The target is pimeloyl-ACP methyl ester carboxylesterase.

Target sequence: MSSGHSVDVDGVRIAYDDRIPEGESAIESPPIVLVHGFASSRTNNWLDSGWYETLLEADRRVIALDCRGHGESGTPHDPAAYETDTMAKDVVALLDHLEIETADLLGYSMGGRLSLELLHTYPDRFNAGVLAGIGSATLSASDIGDAIADGLTADDPSNISNPVGRRFRTFAETTDNDLDALAACARARTPPADWEQVGEIDQPVAVVAGEDDDLVGDPEELADGFPNAEAVVVPGADHLTTVPDDRFSEGVVDFLEREGL

Starting nanobody, numbered sequentially along its chain: QVQLQESGGGLVQAGGSLRLSCAASGRTSGIYDMGWFRQAPGTEREFVAAIDVEVGRQYYADSVKGRFTISIDKAKNTVYLQMNSLKPEDTAVYYCAADEMTGNFAPKEYWGQGTQVTVSS

Co-folded model of the target and the binder:
């Protein structure tokens, strides 16, 4: 299956890849769903960093979506389209479309927060979760969404006066996304996770962050709030360099094997 | 714990040029953005120019585009502001600024002490 795929979720096209390992007549392990970070895509976050190859070599069916507003998916420009529960529902709708009853999750950054939501809201659909590029900061409100959106919608990027807006505009331009859709996503009010939500997630969890990722807080502190979780710290990696680091991908494969998945 | 040291200010006639420098020292590894603001008496501090430390993208206020150029020496953590075709309206104290992003994506700003630029007619 090599052609582009999509599913319509409440009028928004959700593009995805569905890759099955070669030479395997019956796949024993569940599919794994990959959820990318803000201003990225399934290609930028997962395909180009070698994750498809790694997971396929580990005999996992790989399902990777472009979140709404990103990549080849539909691009609503209304912030209301990007509430956390709406974005999480896209993943479950994709699983329903593919007739997949349960899957494992791997989410990075924004995708990590969405994966936490998915494990909590749809516990019967997900066997385990890898919440990566997040840590204790996900438990605190952030007040930078409007600065990001203002930078993304500036007519002339050289006029952006807010440094947070400048940084996110520069990154977003490297990923060829619809900047107005990204701005709507940034303006959406994503509530912080709370400890009650975290404590209600009974599935096995791995919380992963780079040692030098100063943006996400403490992955061990977050992991300690789950009934059944471990923290994995990737030596020397920051928020961006964690993604392609072999110790991240090897750690994920090891975690899933130890949990019998 | 970043310290910023400006230099290069002074008196110049209209149409002339000056080059400002700002050296960052201390714990600079988290600085992602450096730049310049200015403040004339009785006015609010206004943005002049900035540069992304990693990729070198330059940002300018409309009032200085085409006349001012910002650049960076990454090895020295030093930014430069080349100011050409100076006008009396450019008279101000010029402040260097640097931006760091800390835990929880919280921005933190560092400021220099300022250097006076005076443009006489």
């Amino acid at each position: 299956m090599s052609s582009g795929h999509s599913v319509d979720v409440d009028g928004v096209r959700i593009a995805y890849d569905d890759r099955i390992p070669e030479g395997e007549s019956a796949i024993e392990s569940p599919p794994i769903v990959l959820v990318h970070g803000f201003a990225s895509s399934r290609t930028n976050n997962w395909l180009d960093s070698g994750w498809y190859e790694t997971l396929l070599e580990a005999d996992r069916r790989v399902i990777a979506l472009d979140c709404r507003g990103h990549g080849e998916s539909g691009t609503p420009h209304d912030p209301a389209a990007y509430e956390t529960d709406t974005m999480a529902k896209d993943v479950v709708a994709l699983l329903d479309h593919l007739e997949i009853e349960t899957a494992d999750l791997l989410g990075y950054s924004m995708g990590g927060r969405l994966s936490l939501e998915l494990l909590h809201t749809y516990p019967d659909r997900f066997n385990a979760g890898v919440l990566a590029g997040i840590g204790s900061a996900t438990l605190s409100a952030s007040d930078i969404g409007d600065a990001i959106a203002d930078g993304l919608t500036a007519d002339d990027p050289s006029n952006i006066s807010n440094p947070v807006g400048r940084r996110f505009r520069t990154f977003a331009e490297t990923t060829d996304n619809d900047l107005d859709a990204l701005a709507a996503c940034a303006r959406a009010r994503t509530p912080p996770a709370d400890w009650e939500q975290v404590g209600e997630i009974d599935q096995p969890v791995a919380v992963v962050a780079g040692e030098d990722d100063d943006l996400v807080g403490d992955p061990e502190e977050l992991a300690d709030g789950f009934p059944n979780a471990e923290a994995v710290v990737v030596p020397g990696a920051d928020h961006l360099t964690t993604v392609p680091d072999d110790r991240f991908s090897e750690g994920v494969v090891d975690f899933l094997e130890r949990e019998g998945l | 714990q970043v310290q910023l040291q400006e230099s290069g200010g002074g008196l110049v006639q209209a149409g002339g040029s000056l080059r400002l420098s700002c050296a960052a020292s201390g714990r600079t590894s988290g600085i992602y953005d450096m730049g310049w603001f200015r403040q004339a008496p009785g006015t609010e501090r206004e943005f002049v120019a900035a540069i992304d430390v990693e990729v070198g993208r330059q940002y300018y206020a409309d009032s200085v585009k085409g006349r001012f150029t910002i650049s960076i020496d990454k090895a020295k953590n030093t930014v430069y502001l080349q100011m050409n075709s100076l006008k009396p309206e450019d008279t101000a104290v010029y402040y260097c600024a640097a931006d760091e992003m800390t835990g929880n994506f919280a921005p933190k700003e560092y400021w220099g002490q300022g250097t006076q630029v005076t443009v006489s007619s």

Every structure here is a computer model, and every binding outcome is a prediction drawn from those models rather than a measurement.

The first step put asparagine in place of the binder's Tyr32 and Asp33, phenylalanine in place of Tyr59 and lysine in place of Asp99. What this did, basically, was sharply reduce predicted binding. The variant could not be placed reliably on the target. Both aspartates had formed salt bridges with the target's Arg166, so removing them and bringing in a positive charge was a plausible cause. The starting design remained the parent.

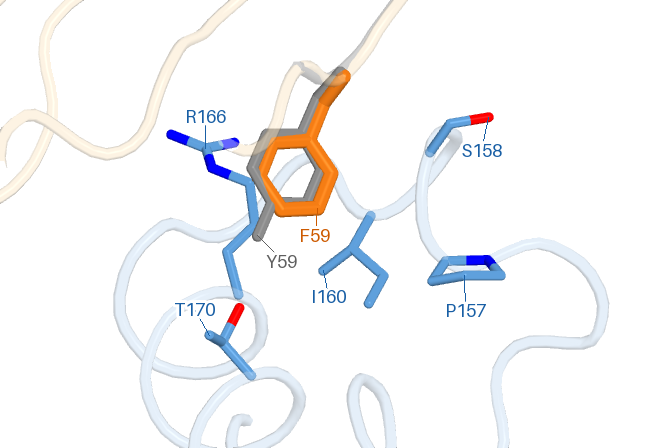
Phenylalanine in place of Tyr59, overlaid on the parent's pose near Arg166 and Thr170, with the old side chain gray, the new one orange and target residues blue. Throughout, dashed lines are the polar contacts of just the one model drawn; the description keeps to bonds found in a majority of the models.

Next came leucine in place of Glu54, arginine in place of Gly103 and tyrosine in place of Phe105. All told, this variant was predicted to bind far more weakly, and it was dropped. Gly103 had grazed the target's Asp214 and Leu215, where arginine may have been too bulky, but the model gave no trustworthy pose to check.

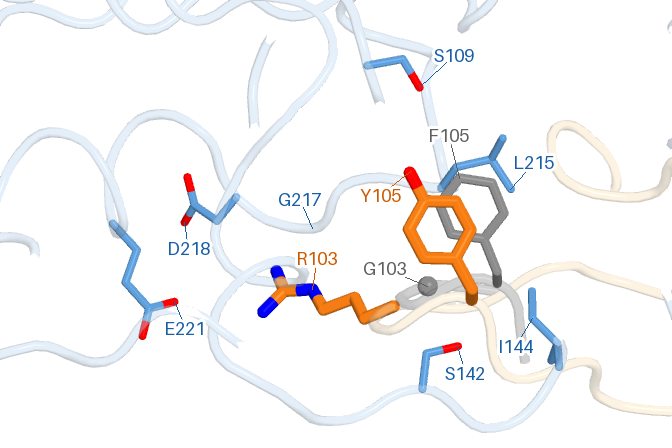
Tyrosine in place of Phe105 and arginine in place of Gly103, near the target's Ile144, Leu215 and Asp218.

As for serine in place of Ala50, lysine in place of Arg57 and proline in place of Asp99, the binder ended up with much worse predicted binding. Its placement was again uncertain, and the parent stayed. Proline could not replace Asp99's salt bridge to the target's Arg166, and it may have strained the binder's CDR3 loop.

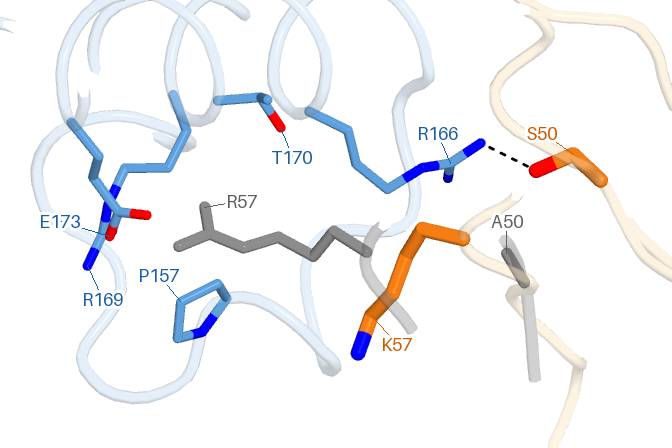
Lysine in place of Arg57 and serine in place of Ala50, near the target's Arg166 and Glu173.

With phenylalanine in place of both Val55 and Asp99, and tyrosine in place of Phe105, predicted binding went up. Phe55 kept valine's contact with the target's Thr170 and also reached Arg167. Phe99 stayed against the target's Pro163 but gave up the salt bridge, while the binder's Asp52 and Glu54 gained bridges to Arg167. Tyr105 still lay against the target's Ile144, Phe168 and Leu215, now adding hydrogen bonds to Ser109 and His239. This became the parent.

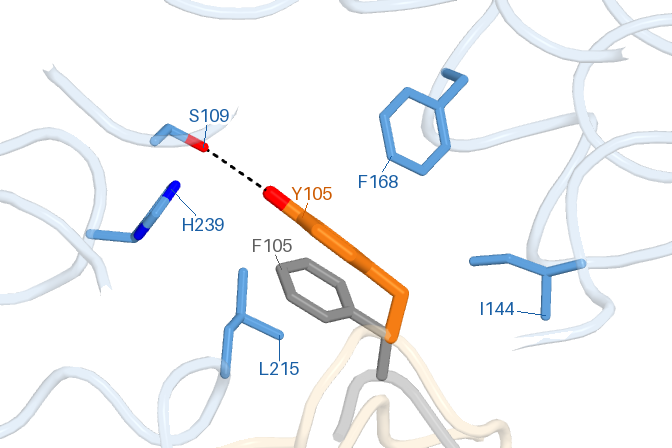
Tyrosine in place of Phe105, among the target's Ser109, Ile144, Phe168, Leu215 and His239.

For the variant with phenylalanine in place of Tyr59, leucine in place of Gly103 and tyrosine in place of Pro107, the modeled interface bound better. Phe59 lost tyrosine's hydrogen bonds to the target's Arg166 backbone and Thr170 but picked up Ile160. Leu103 settled against the target's Ala137, which glycine had only brushed, and Tyr107 covered Pro163 as well as Val164. The added nonpolar contact may have outweighed the lost bonds. All three changes were kept.

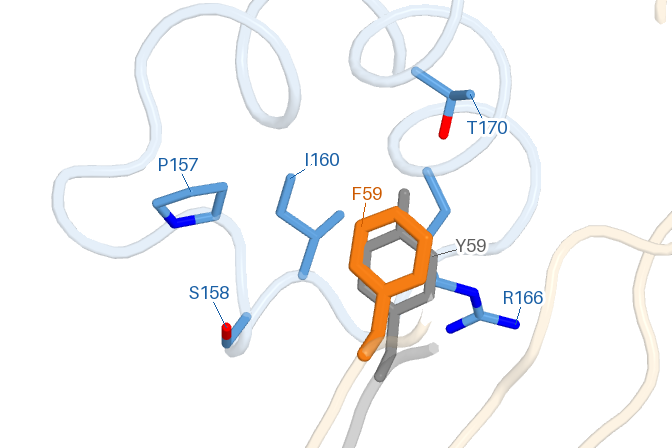
Phenylalanine in place of Tyr59, beside the target's Pro157, Ile160, Arg166 and Thr170.

The next step tried phenylalanine in place of Tyr32, threonine in place of Arg57, lysine in place of Phe99 and leucine in place of Tyr105. Relative to the parent, predicted affinity was greatly lowered. Phe32 added contact with the target's Val164, but Thr57 lost the salt bridge to Glu173 and Leu105 lost the hydrogen bond to His239. Lys99 still touched Pro163, though its charge probably suited this arginine-rich patch poorly. Nothing was kept.

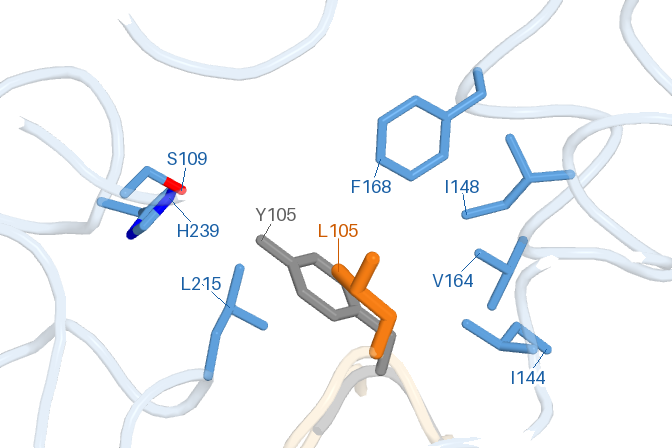
Leucine in place of Tyr105, near the target's Ile144, Phe168, Leu215 and His239.

What glutamate in place of Asp33, methionine in place of Phe99 and isoleucine in place of Leu103 did was boost predicted binding. Glu33 preserved the salt bridge to the target's Arg166, and Met99 the contact with Pro163. Ile103 held on to the target's Ala137, reached Gly217 and formed a backbone-to-backbone hydrogen bond with Asp214, which suggested a closer fit for CDR3. This variant took over as parent.

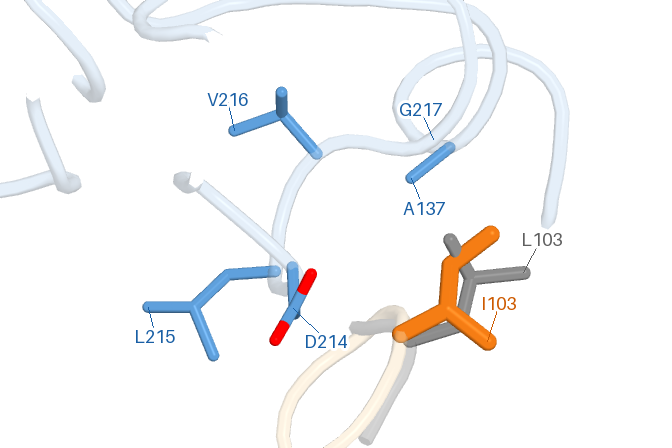
Isoleucine in place of Leu103, beside the target's Ala137, Asp214 and Gly217.

All told, the variant with tyrosine in place of Asp52, phenylalanine in place of Tyr105 and tryptophan in place of Tyr107 was expected to bind far more weakly. No dependable pose emerged, and it was set aside. Phe105 had served in the starting design, so suspicion fell more on losing Asp52's salt bridge to the target's Arg167, or on tryptophan's bulk beside Pro163 and Val164.

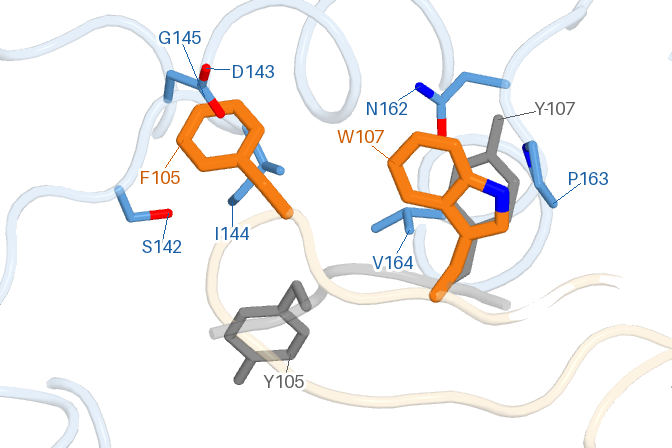
Phenylalanine in place of Tyr105 and tryptophan in place of Tyr107, overlaid on the parent's pose near the target's Ile144, Pro163 and Val164.

As for glutamate in place of both Asp52 and Tyr105, with histidine in place of Phe55, the binder ended up far worse in the prediction. The model could not settle on a complex, and the parent stood. Tyr105 had rested on the target's Ile144, Phe168 and Leu215, an oily patch where burying a charge would likely be costly.

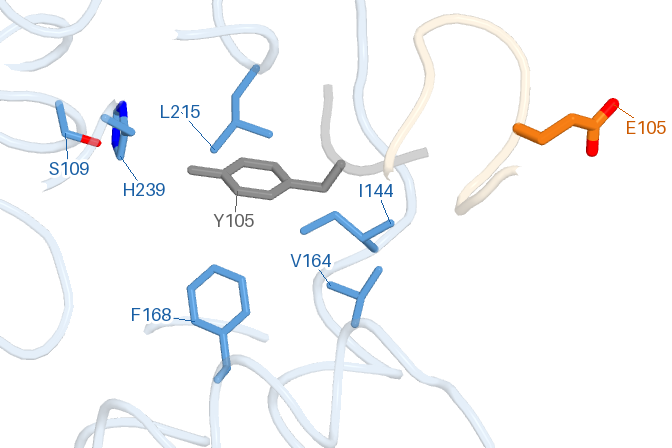
Glutamate in place of Tyr105, overlaid on the parent's pose near the target's Ile144, Phe168 and Leu215.

When serine went in place of both Arg57 and Thr102, and tryptophan in place of Phe59, predicted binding went down steeply. Ser57 lost the target's Glu173 and Pro157 and only skimmed Thr170. Trp59 traded Pro157 for Ser158, while Ser102 stayed as peripheral as threonine had been. The damage probably lay in CDR2, at positions 57 and 59, and the changes were discarded.

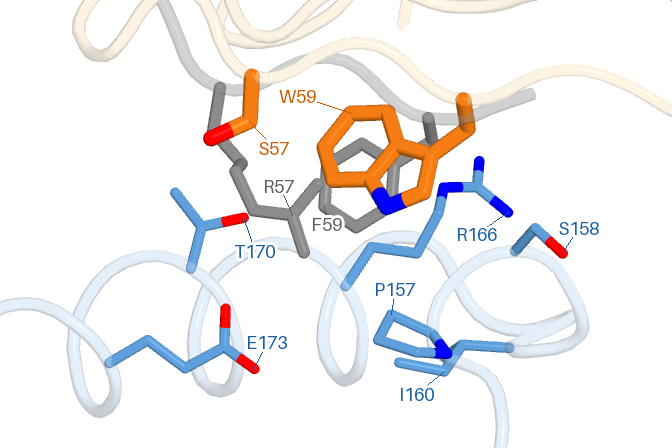
Tryptophan in place of Phe59 and serine in place of Arg57, near the target's Pro157, Arg166 and Glu173.

For the variant with glutamine in place of Tyr32, arginine in place of Phe55 and phenylalanine in place of Tyr107, the modeled interface bound much worse. Gln32 hydrogen-bonded to the target's Arg167 but let go of Pro163, while Phe107 kept tyrosine's contacts. Arg55 lost the target's Arg167 and Leu240, and the binder's Asp52 lost its salt bridge, perhaps because a new positive charge unsettled Arg167. The parent was unchanged.

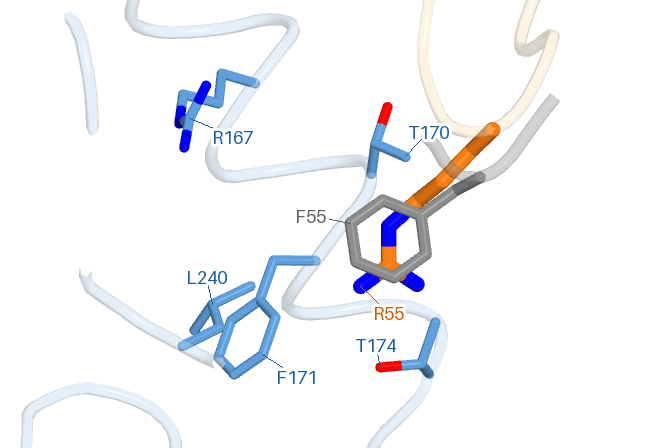
Arginine in place of Phe55, near the target's Arg167, Thr170 and Leu240.

Then came tyrosine in place of both Phe55 and Arg57, and asparagine in place of Thr102. Computed affinity was lowered a long way from the parent's, which ruled the variant out. Tyr55 no longer touched the target's Arg167, and Asn102 stayed at the margin. Tyr57 kept the target's Thr170 but lost Pro157 and the bridge to Glu173, suggesting that bulk was no substitute for arginine's charge and reach.

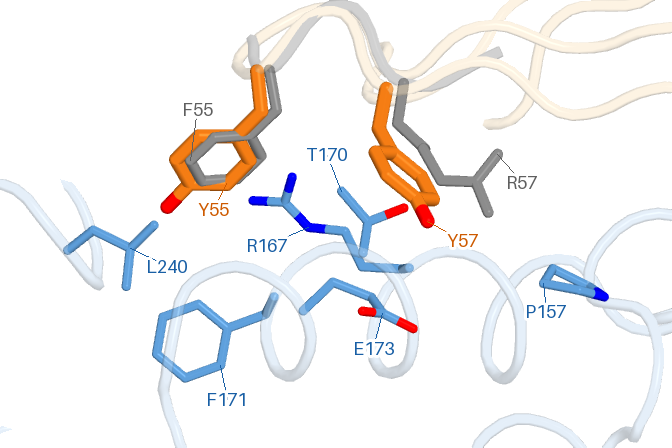
Tyrosine in place of Phe55 and Arg57, near the target's Pro157, Arg167, Thr170 and Glu173.

What phenylalanine in place of Tyr32, leucine in place of both Glu54 and Tyr107, and tyrosine in place of Phe59 did was improve predicted binding. Phe32 lost a hydrogen bond to the target's Pro163 backbone but added Val164 and a bond from its own backbone to Arg167. Leu54 gave up a salt bridge to Arg167 yet removed a likely repulsion from the target's Asp238. Tyr59 restored hydrogen bonds to the target's Thr170 and Arg166 backbone, and Leu107 still covered Pro163 and Val164. This became the parent.

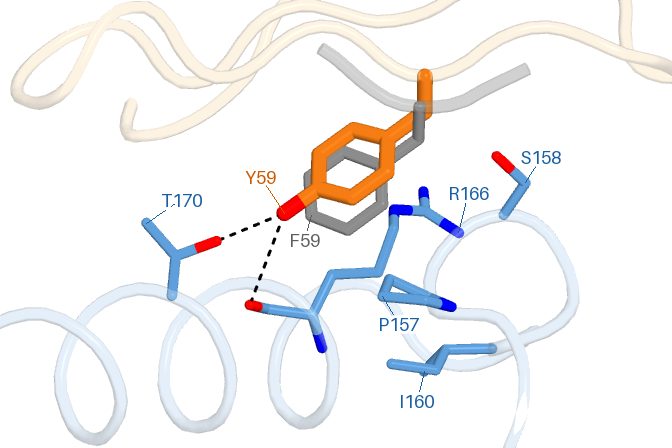
Tyrosine in place of Phe59, beside the target's Pro157, Arg166 and Thr170.

All told, the variant with tryptophan in place of Phe32, asparagine in place of Asp52, threonine in place of Ile103 and tyrosine in place of Leu107 was predicted to bind far more weakly. Trp32 lost the target's Val164, and neutral Asn52 lost the salt bridge to Arg167. Thr103 added a hydrogen bond to the target's Asp214 backbone but left Ala137 and Gly217. Tyr107 matched leucine's contacts and seemed the least likely culprit. The parent was retained.

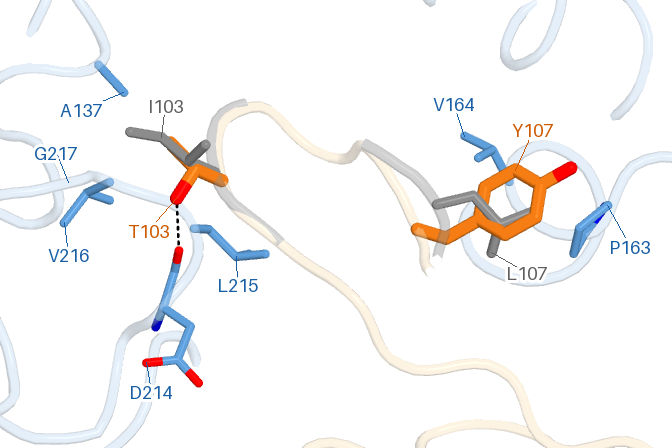
Threonine in place of Ile103 and tyrosine in place of Leu107, near the target's Ala137, Pro163, Val164 and Asp214.

That parent was the best design overall, with a confidently modeled interface and far better predicted binding than the start. It carried the new residues Phe32, Glu33, Leu54, Phe55, Met99, Ile103, Tyr105 and Leu107.

Final sequence: QVQLQESGGGLVQAGGSLRLSCAASGRTSGIFEMGWFRQAPGTEREFVAAIDVLFGRQYYADSVKGRFTISIDKAKNTVYLQMNSLKPEDTAVYYCAAMEMTINYALKEYWGQGTQVTVSS

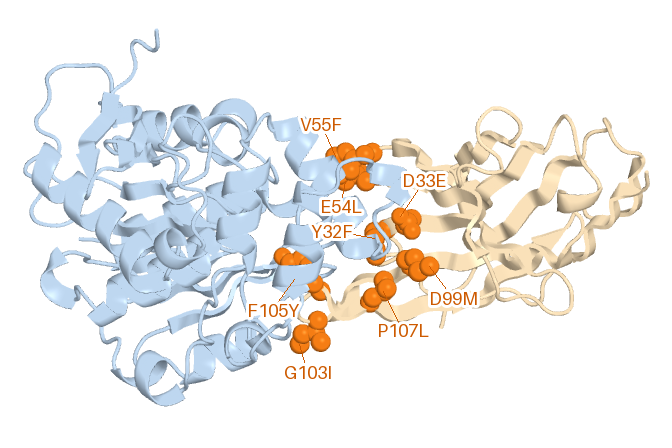
The whole final complex, with the target pale blue, the binder pale orange and side chains that differ from the start as orange spheres.

Because changes always came in groups, the preference at any one position was an inference. The predictions favored matching the target's charges: an acid at binder position 33 for Arg166, aspartate at 52 for Arg167 and arginine at 57 for Glu173. Every variant that replaced Asp52 or Arg57 fared much worse.

Around those pairs, the predictions favored mostly nonpolar side chains. The binder's Phe32, Met99 and Leu107 covered the target's Pro163 and Val164, Phe55 lay against Arg167, Thr170 and Phe171, and either tyrosine or phenylalanine at 59 sat on Pro157 and Arg166. In CDR3, Ile103 fitted against the target's Ala137 and Gly217, and Tyr105 against Ile144, Phe168 and Leu215. The choices to avoid, seen only in variants predicted to bind much worse, were a positive charge at 55, 99 or 103, an acid at 105, and tryptophan at 32, 59 or 107.